Designing a minibinder against RcdA

The target is RcdA, the regulator of CtrA degradation, from Hyphomicrobiales.

Target sequence: MGTVDGKLNDVSMLGSVRNFAETAQFEQMFKDGMGMVEEAASYLDGEGRDHAKTLSRKGALAYAAESMRLTTRLMQVASWLLVQRAVARNEMTVTEARTQRYRLGAKELCYARPIEGADELPHPLADMIARSRRLYARVDRLDKMMHGDASEVEPKTAVARQLSKIESAFRQMKAEDRLH

Starting binder: DALKDFVEKQKAYRDFLKKADADSEEDVEKLLELAFEGHKASVAVIYEALENGEIFGFNIEELLEELD

Predicted starting complex, target first:
Amino acid sequence: MGTVDGKLNDVSMLGSVRNFAETAQFEQMFKDGMGMVEEAASYLDGEGRDHAKTLSRKGALAYAAESMRLTTRLMQVASWLLVQRAVARNEMTVTEARTQRYRLGAKELCYARPIEGADELPHPLADMIARSRRLYARVDRLDKMMHGDASEVEPKTAVARQLSKIESAFRQMKAEDRLH
Amino acid sequence: DALKDFVEKQKAYRDFLKKADADSEEDVEKLLELAFEGHKASVAVIYEALENGEIFGFNIEELLEELD
């Protein structure tokens, strides 16, 4: 049983979710996200353990905290990406995907300011942290556009506007990632 | 299962963080070890979801609140 807002949003957003998840831009974002998971796992299980041993106590505290935040960001992003892909493959309904369970979460932790001592972090970790923060922010913006920020869009152009906003935001974030 | 292990590792890190002494080398080393265990648990959840096709749709904040 859906709400009136849920029914209206489902009609307005149904095409946007499926269309975006079938685009080359989404496919590239999915590859980038999973590649970052693999990169973080390889680093933290390998060189990252050795690099942590060289830090001051303050640096080591930052390492522990920031690495936990990094993997939390990556879990949230990965979950979100898998949900979108499942909708595109008709393995999950748009209605189910819009529930709170599948929304991007952990925003307070994922947006938290760097901890004191974070300036000591090994370069590979600091780079992954920066990239993960940008990726999380890109996903957060897309999640909001797909689920909640379309209220001021006129009904007869809502789908077209949503697609345009998503594509523009994705292109901007892609360009920014290349510069950094 | 990987999700249960992840919740346990997150709880262990967070509980110890509340009482850890930042000036203690021993406590800092333990926090690092708990963080390493935590990231391994996180990656295991992601790989299980990819391999088995299961969607681990959960709000991490809700799962961490269950630790309380």

All structures and outcomes here are computed predictions, and none was measured in an experiment.

Step 1 is H39K. In the binder's second helix, H39 rests against target L44 and T71 and hydrogen bonds to target D45. Computed binding drops sharply, and the starting binder remains the working design. No reliable pose emerges, but a long, charged side chain may be hard to bury here.

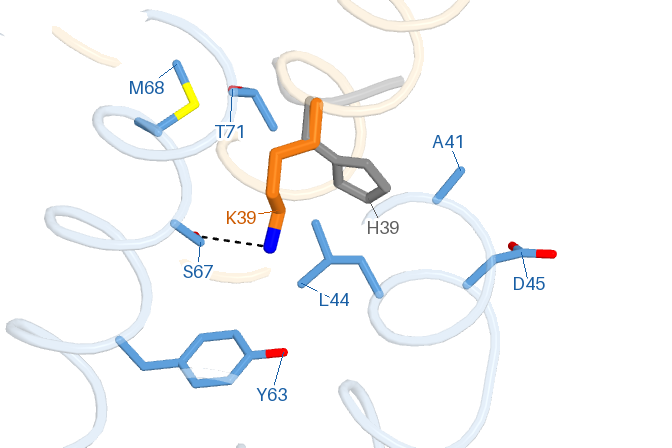
H39K near target L44, D45 and T71, with the old side chain gray, the new one orange and target residues blue. Here and below, any dashes link polar atoms that lie close in one sampled model; a bond that most other predictions lack is treated as absent in the text.

Step 2, F36M, replaces a ring in the same helix that lies against target R49 and Y63. It is predicted to be neutral and is not kept. Methionine reaches target L44, D45 and R49, apparently trading one set of contacts for a comparable one.

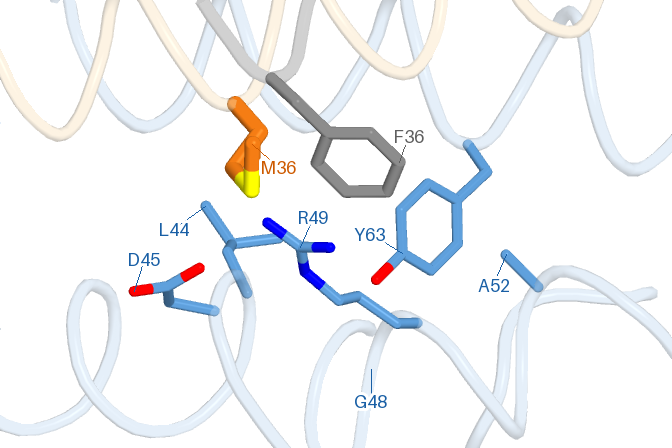
F36M with target L44, D45, R49 and Y63.

Step 3 is I46V, further along that helix, where isoleucine meets target V37, M75 and A78. Computed binding hardly moves, so I46 stays. Valine keeps target V37 and A78 but loses M75, suggesting that this particular contact is dispensable.

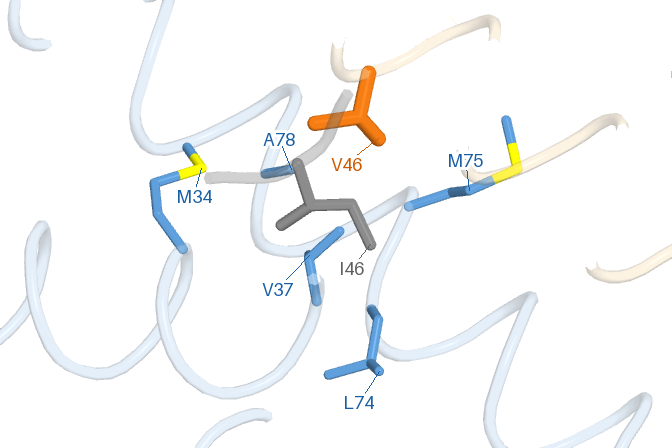
I46V with target V37, M75 and A78.

Step 4, L32F, alters a second-helix leucine nestled among target A52, A60, Y63 and A64. The variant is predicted to bind worse. Phenylalanine retains only target A52 and Y63, so a flat ring probably fits this surface less well than a branched chain.

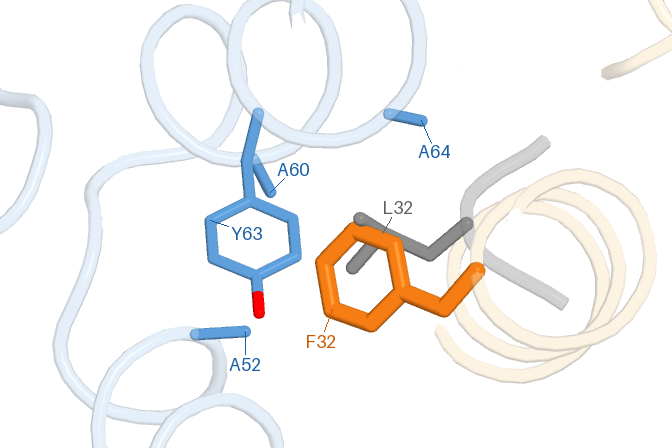
L32F among target A52, A60, Y63 and A64.

Step 5 is G57A, in the loop after the second helix, where glycine makes a backbone hydrogen bond to target R101. The edit is predicted to be beneficial and enters the working design. Alanine gives up that bond but sits against target R101 and Y102, and binder H39 gains a hydrogen bond to target T71. The methyl group may both add contact and steady the loop.

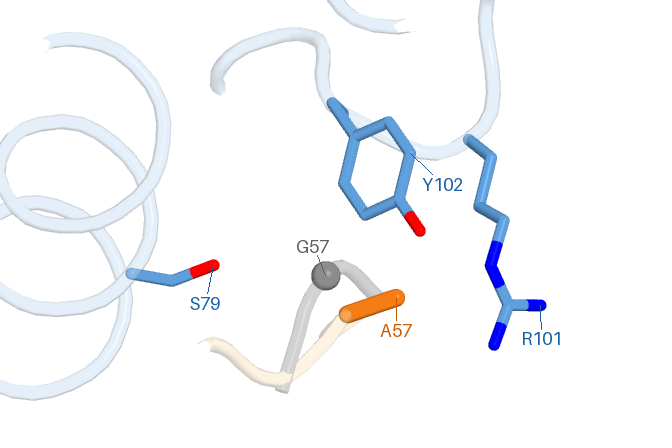
G57A beside target R101 and Y102.

Step 6, K40R, changes a second-helix lysine lying near the like charge of target R49. The predicted effect is neutral, and lysine stays. Arginine forms a salt bridge with target D45, but the continuing repulsion from R49 may limit its value.

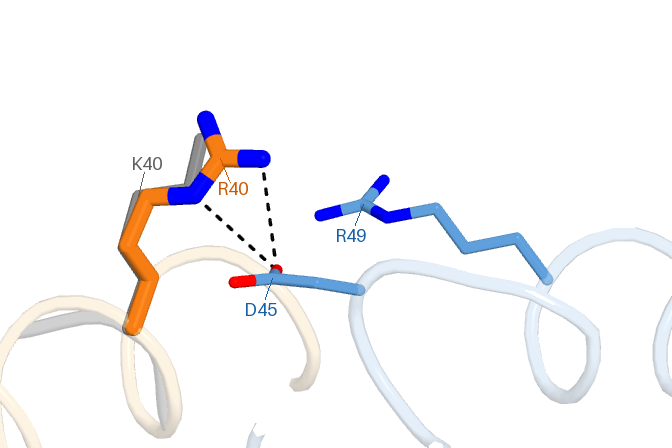
K40R with target D45 and R49.

Step 7 is E25D, early in the second helix, where glutamate only grazes target R57. Computed binding is essentially unchanged, so the edit is dropped. Aspartate makes a salt bridge with that arginine, perhaps too exposed to water to add much.

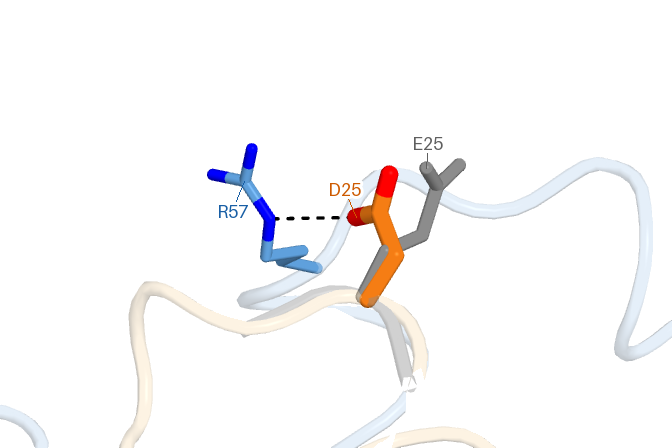
E25D near target R57, with the old binder overlaid on the new pose.

Step 8 is K40D+A57P. The lysine sits near target R49, and the alanine touches target R101 and Y102. Together the edits are predicted to destabilize the complex. Aspartate pairs with target R49 but now faces the negative D45, while proline keeps alanine's partners. Either the new repulsion or a constrained loop could be responsible.

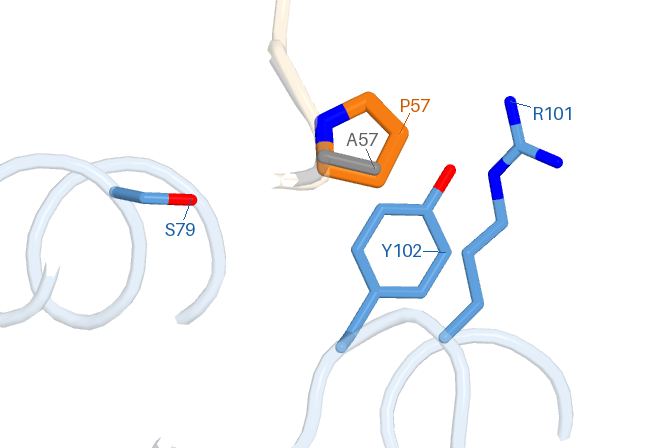
A57P with target S79, R101 and Y102.

Step 9 is A35W+E37D, both in the second helix. The alanine fits against target A64 and M68, while the glutamate scarcely reaches target R49. The pair is predicted to be strongly deleterious, and no dependable pose results. Tryptophan crowding the space of a methyl group is the likelier cause, though the edits are not separated.

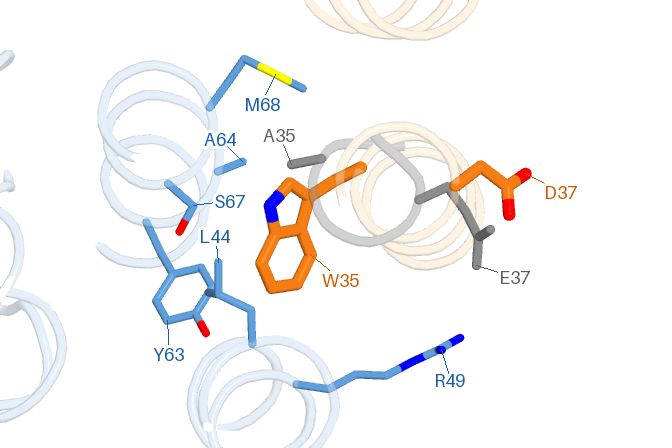
A35W+E37D with target R49, A64 and M68.

Step 10, A35V+F56Y, changes that same alanine and a loop phenylalanine that contacts target M75, A78, S79 and L82. Computed binding goes down. Valine adds target S67 to alanine's contacts, whereas tyrosine loses the ring's packing and keeps only a backbone hydrogen bond to target S79. That loss is a plausible cause, but valine may contribute.

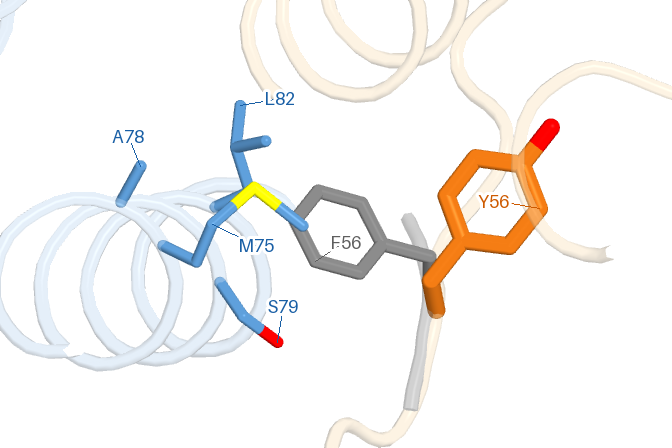
F56Y with target M75, A78, S79 and L82.

Step 11 is D23Q+I55M. The aspartate, in the loop before the second helix, brushes target R57, and the isoleucine, in the loop after it, touches target L82, V83, M92 and Y102. This variant is inferior by the score. Glutamine hydrogen bonds to target R57, and methionine exchanges target Y102 for A86. These contacts do not clearly explain the decline.

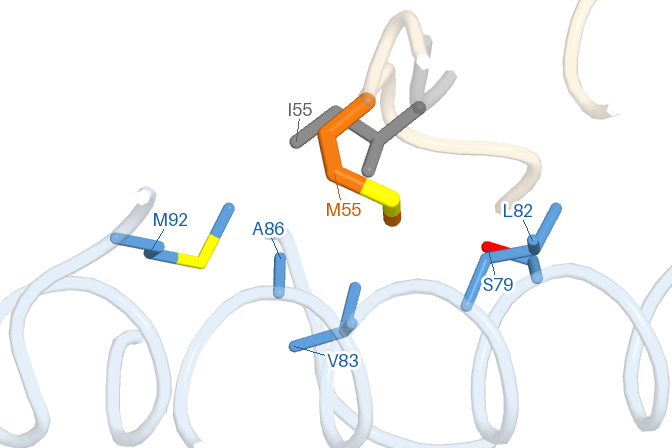
I55M near target L82, V83, A86 and M92, with the old binder overlaid on the new pose.

Step 12, I46Y, returns to the isoleucine facing target V37, M75 and A78. The design is predicted to bind far worse. Tyrosine adds target M34 and L74, with a hydrogen bond to the latter's backbone, but binder V43 loses target A41 and binder I55 loses target Y102. The bulky ring probably disturbs the fit elsewhere, so extra local contacts can mislead.

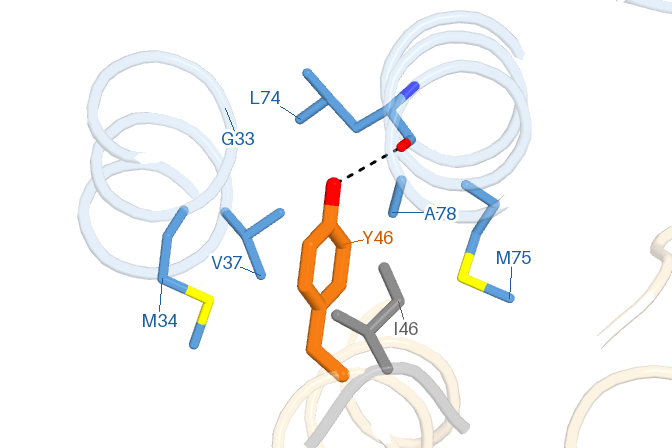
I46Y among target M34, V37, L74, M75 and A78.

Step 13 is H39N+I55V. The histidine now touches target A40 and L44 and hydrogen bonds to T71, while the isoleucine lies on target L82, V83, M92 and Y102. Computed binding goes up, and both edits join G57A in the working design. Asparagine nestles against target L44 and M68 and hydrogen bonds to both S67 and T71, while valine keeps isoleucine's partners. A compact amide seems well matched to these hydroxyl groups, although neither edit can be credited alone.

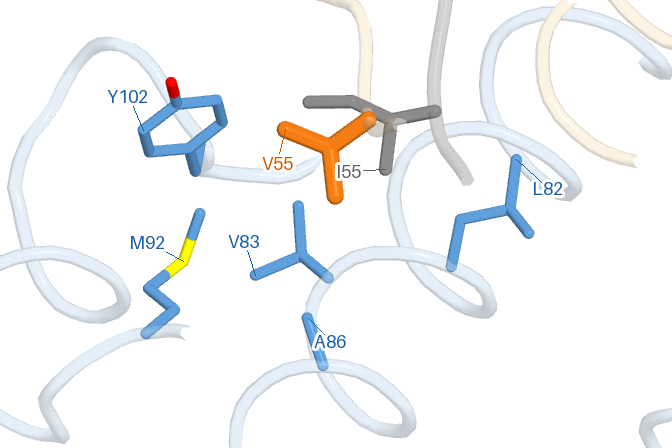
I55V with target L82, V83, M92 and Y102.

Step 14, A22E, alters a loop alanine that touches target M173 and makes a backbone hydrogen bond to target R57. It is predicted to be neutral and is left out. Glutamate leans on target L61 instead, and binder E33 loses its salt bridge with target R49, suggesting that these contacts are replaceable.

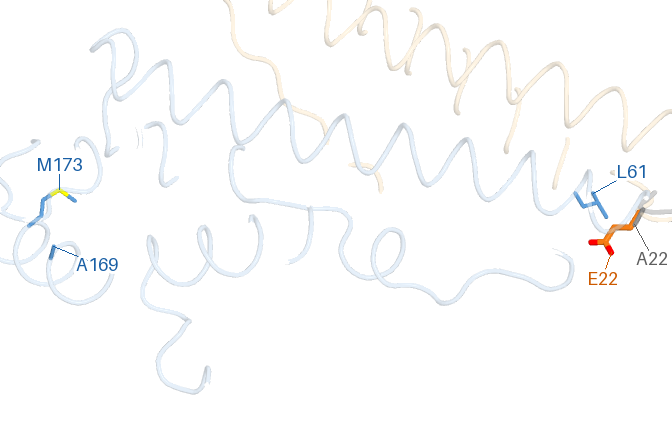
A22E near target L61 and M173.

Step 15 is F56Y alone, at the ring now resting on target M75, S79 and L82. The edit is predicted to be deleterious. Tyrosine leaves that patch and merely skims target R101 and Y102, while binder V55 loses target L82. The hydroxyl is probably unwelcome on this largely nonpolar surface, which also fits step 10.

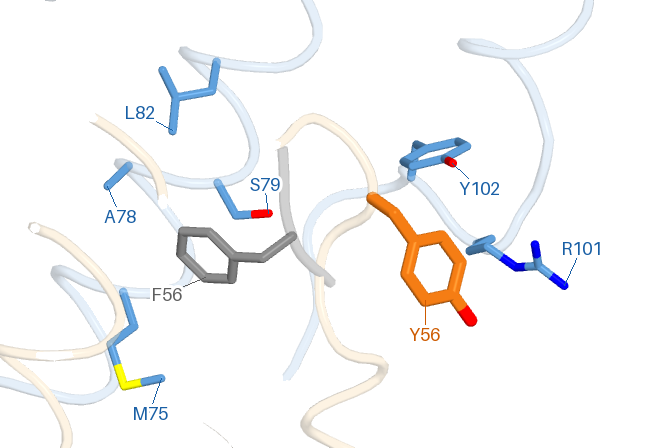
F56Y with target M75, S79, L82, R101 and Y102.

Step 16 is F36R+K40R. The phenylalanine covers target G48, R49, A52 and Y63, and the lysine remains near target R49. Computed binding stays about level, and neither edit is kept. Both arginines form salt bridges with target D45, possibly offset by lost ring contacts, repulsion between binder R36 and target R49, and loss of binder E33's salt bridge.

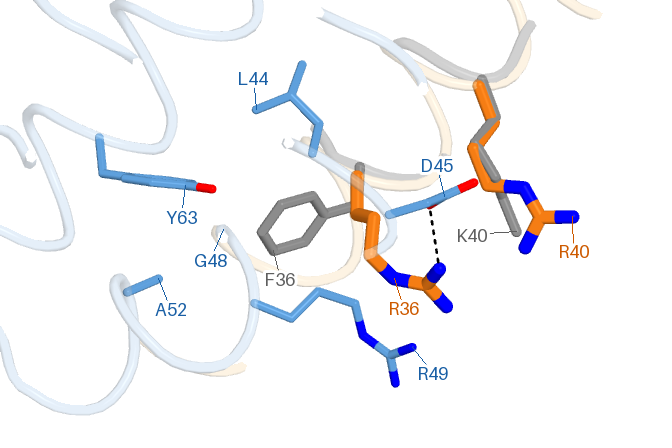
F36R+K40R with target D45, R49, A52 and Y63.

Step 17 repeats E25D on the current working design, where glutamate lies against target R57. Again the edit is predicted to be neutral and is not adopted. The salt bridge to that arginine forms as before and still seems to add little.

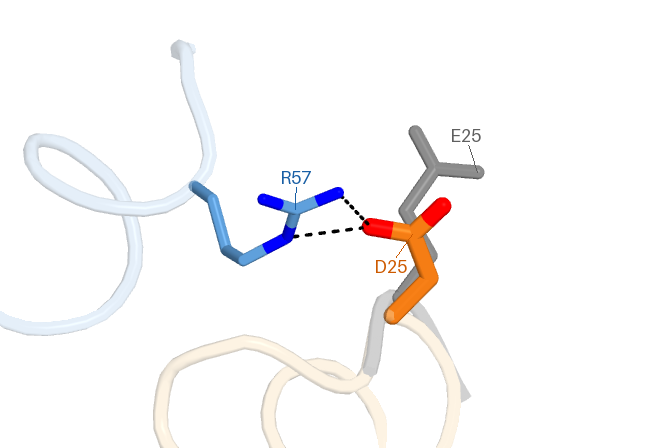
E25D beside target R57.

Step 18 is F36Q+N39M, replacing the ring on target G48, R49, A52 and Y63 and the amide bonded to target S67 and T71. The combination is predicted to bind worse. The pose shifts, with glutamine hydrogen bonding to target D45 and methionine contacting target A40, A41, L44, L70 and T71. Losing asparagine's hydrogen bonds is a likely reason, though losing the ring may also matter.

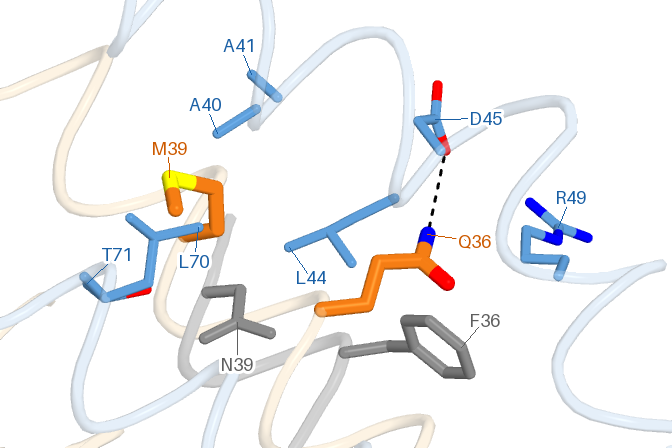
F36Q+N39M with target A41, L44, D45, L70 and T71.

The best design overall is the working design from step 13, G57A+H39N+I55V. It is predicted to bind far better than the starting binder, and its interface is modelled with confidence.

Final binder: DALKDFVEKQKAYRDFLKKADADSEEDVEKLLELAFEGNKASVAVIYEALENGEVFAFNIEELLEELD

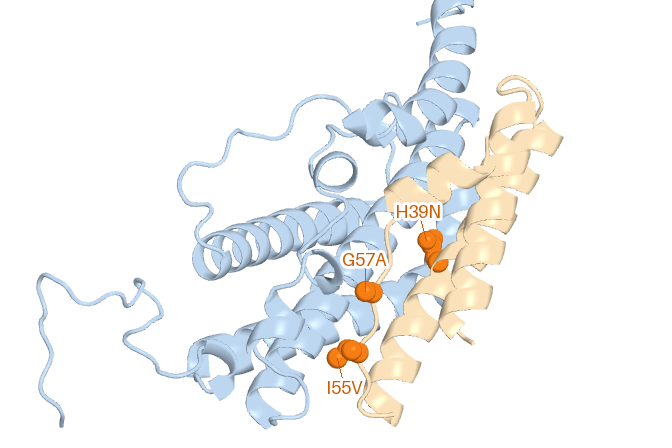
The final complex, with the target pale blue, the binder pale orange and the side chains changed by G57A+H39N+I55V as orange spheres.

Along the binder's second helix, the predictions favor side chains of modest size: leucine at 32 against target A60 and Y63, alanine at 35 against target A64 and M68, and isoleucine or valine at 46 against target V37 and A78. At binder position 39 they favor a compact, neutral, polar residue that can hydrogen bond to target S67 and T71. In the following loop they favor a branched nonpolar residue at 55, phenylalanine at 56 on target M75 and L82, and alanine at 57 against target R101 and Y102. The support for binder N39 and V55 is joint.

The predictions argue against lysine at binder position 39, phenylalanine at 32 and tyrosine at 46 or 56. Larger residues at 35, methionine at 39 or 55 and proline at 57 are suspect, but appear only in paired edits. Binder position 36 tolerates some variety, and extra salt bridges to target D45 or R57 bring no clear predicted gain.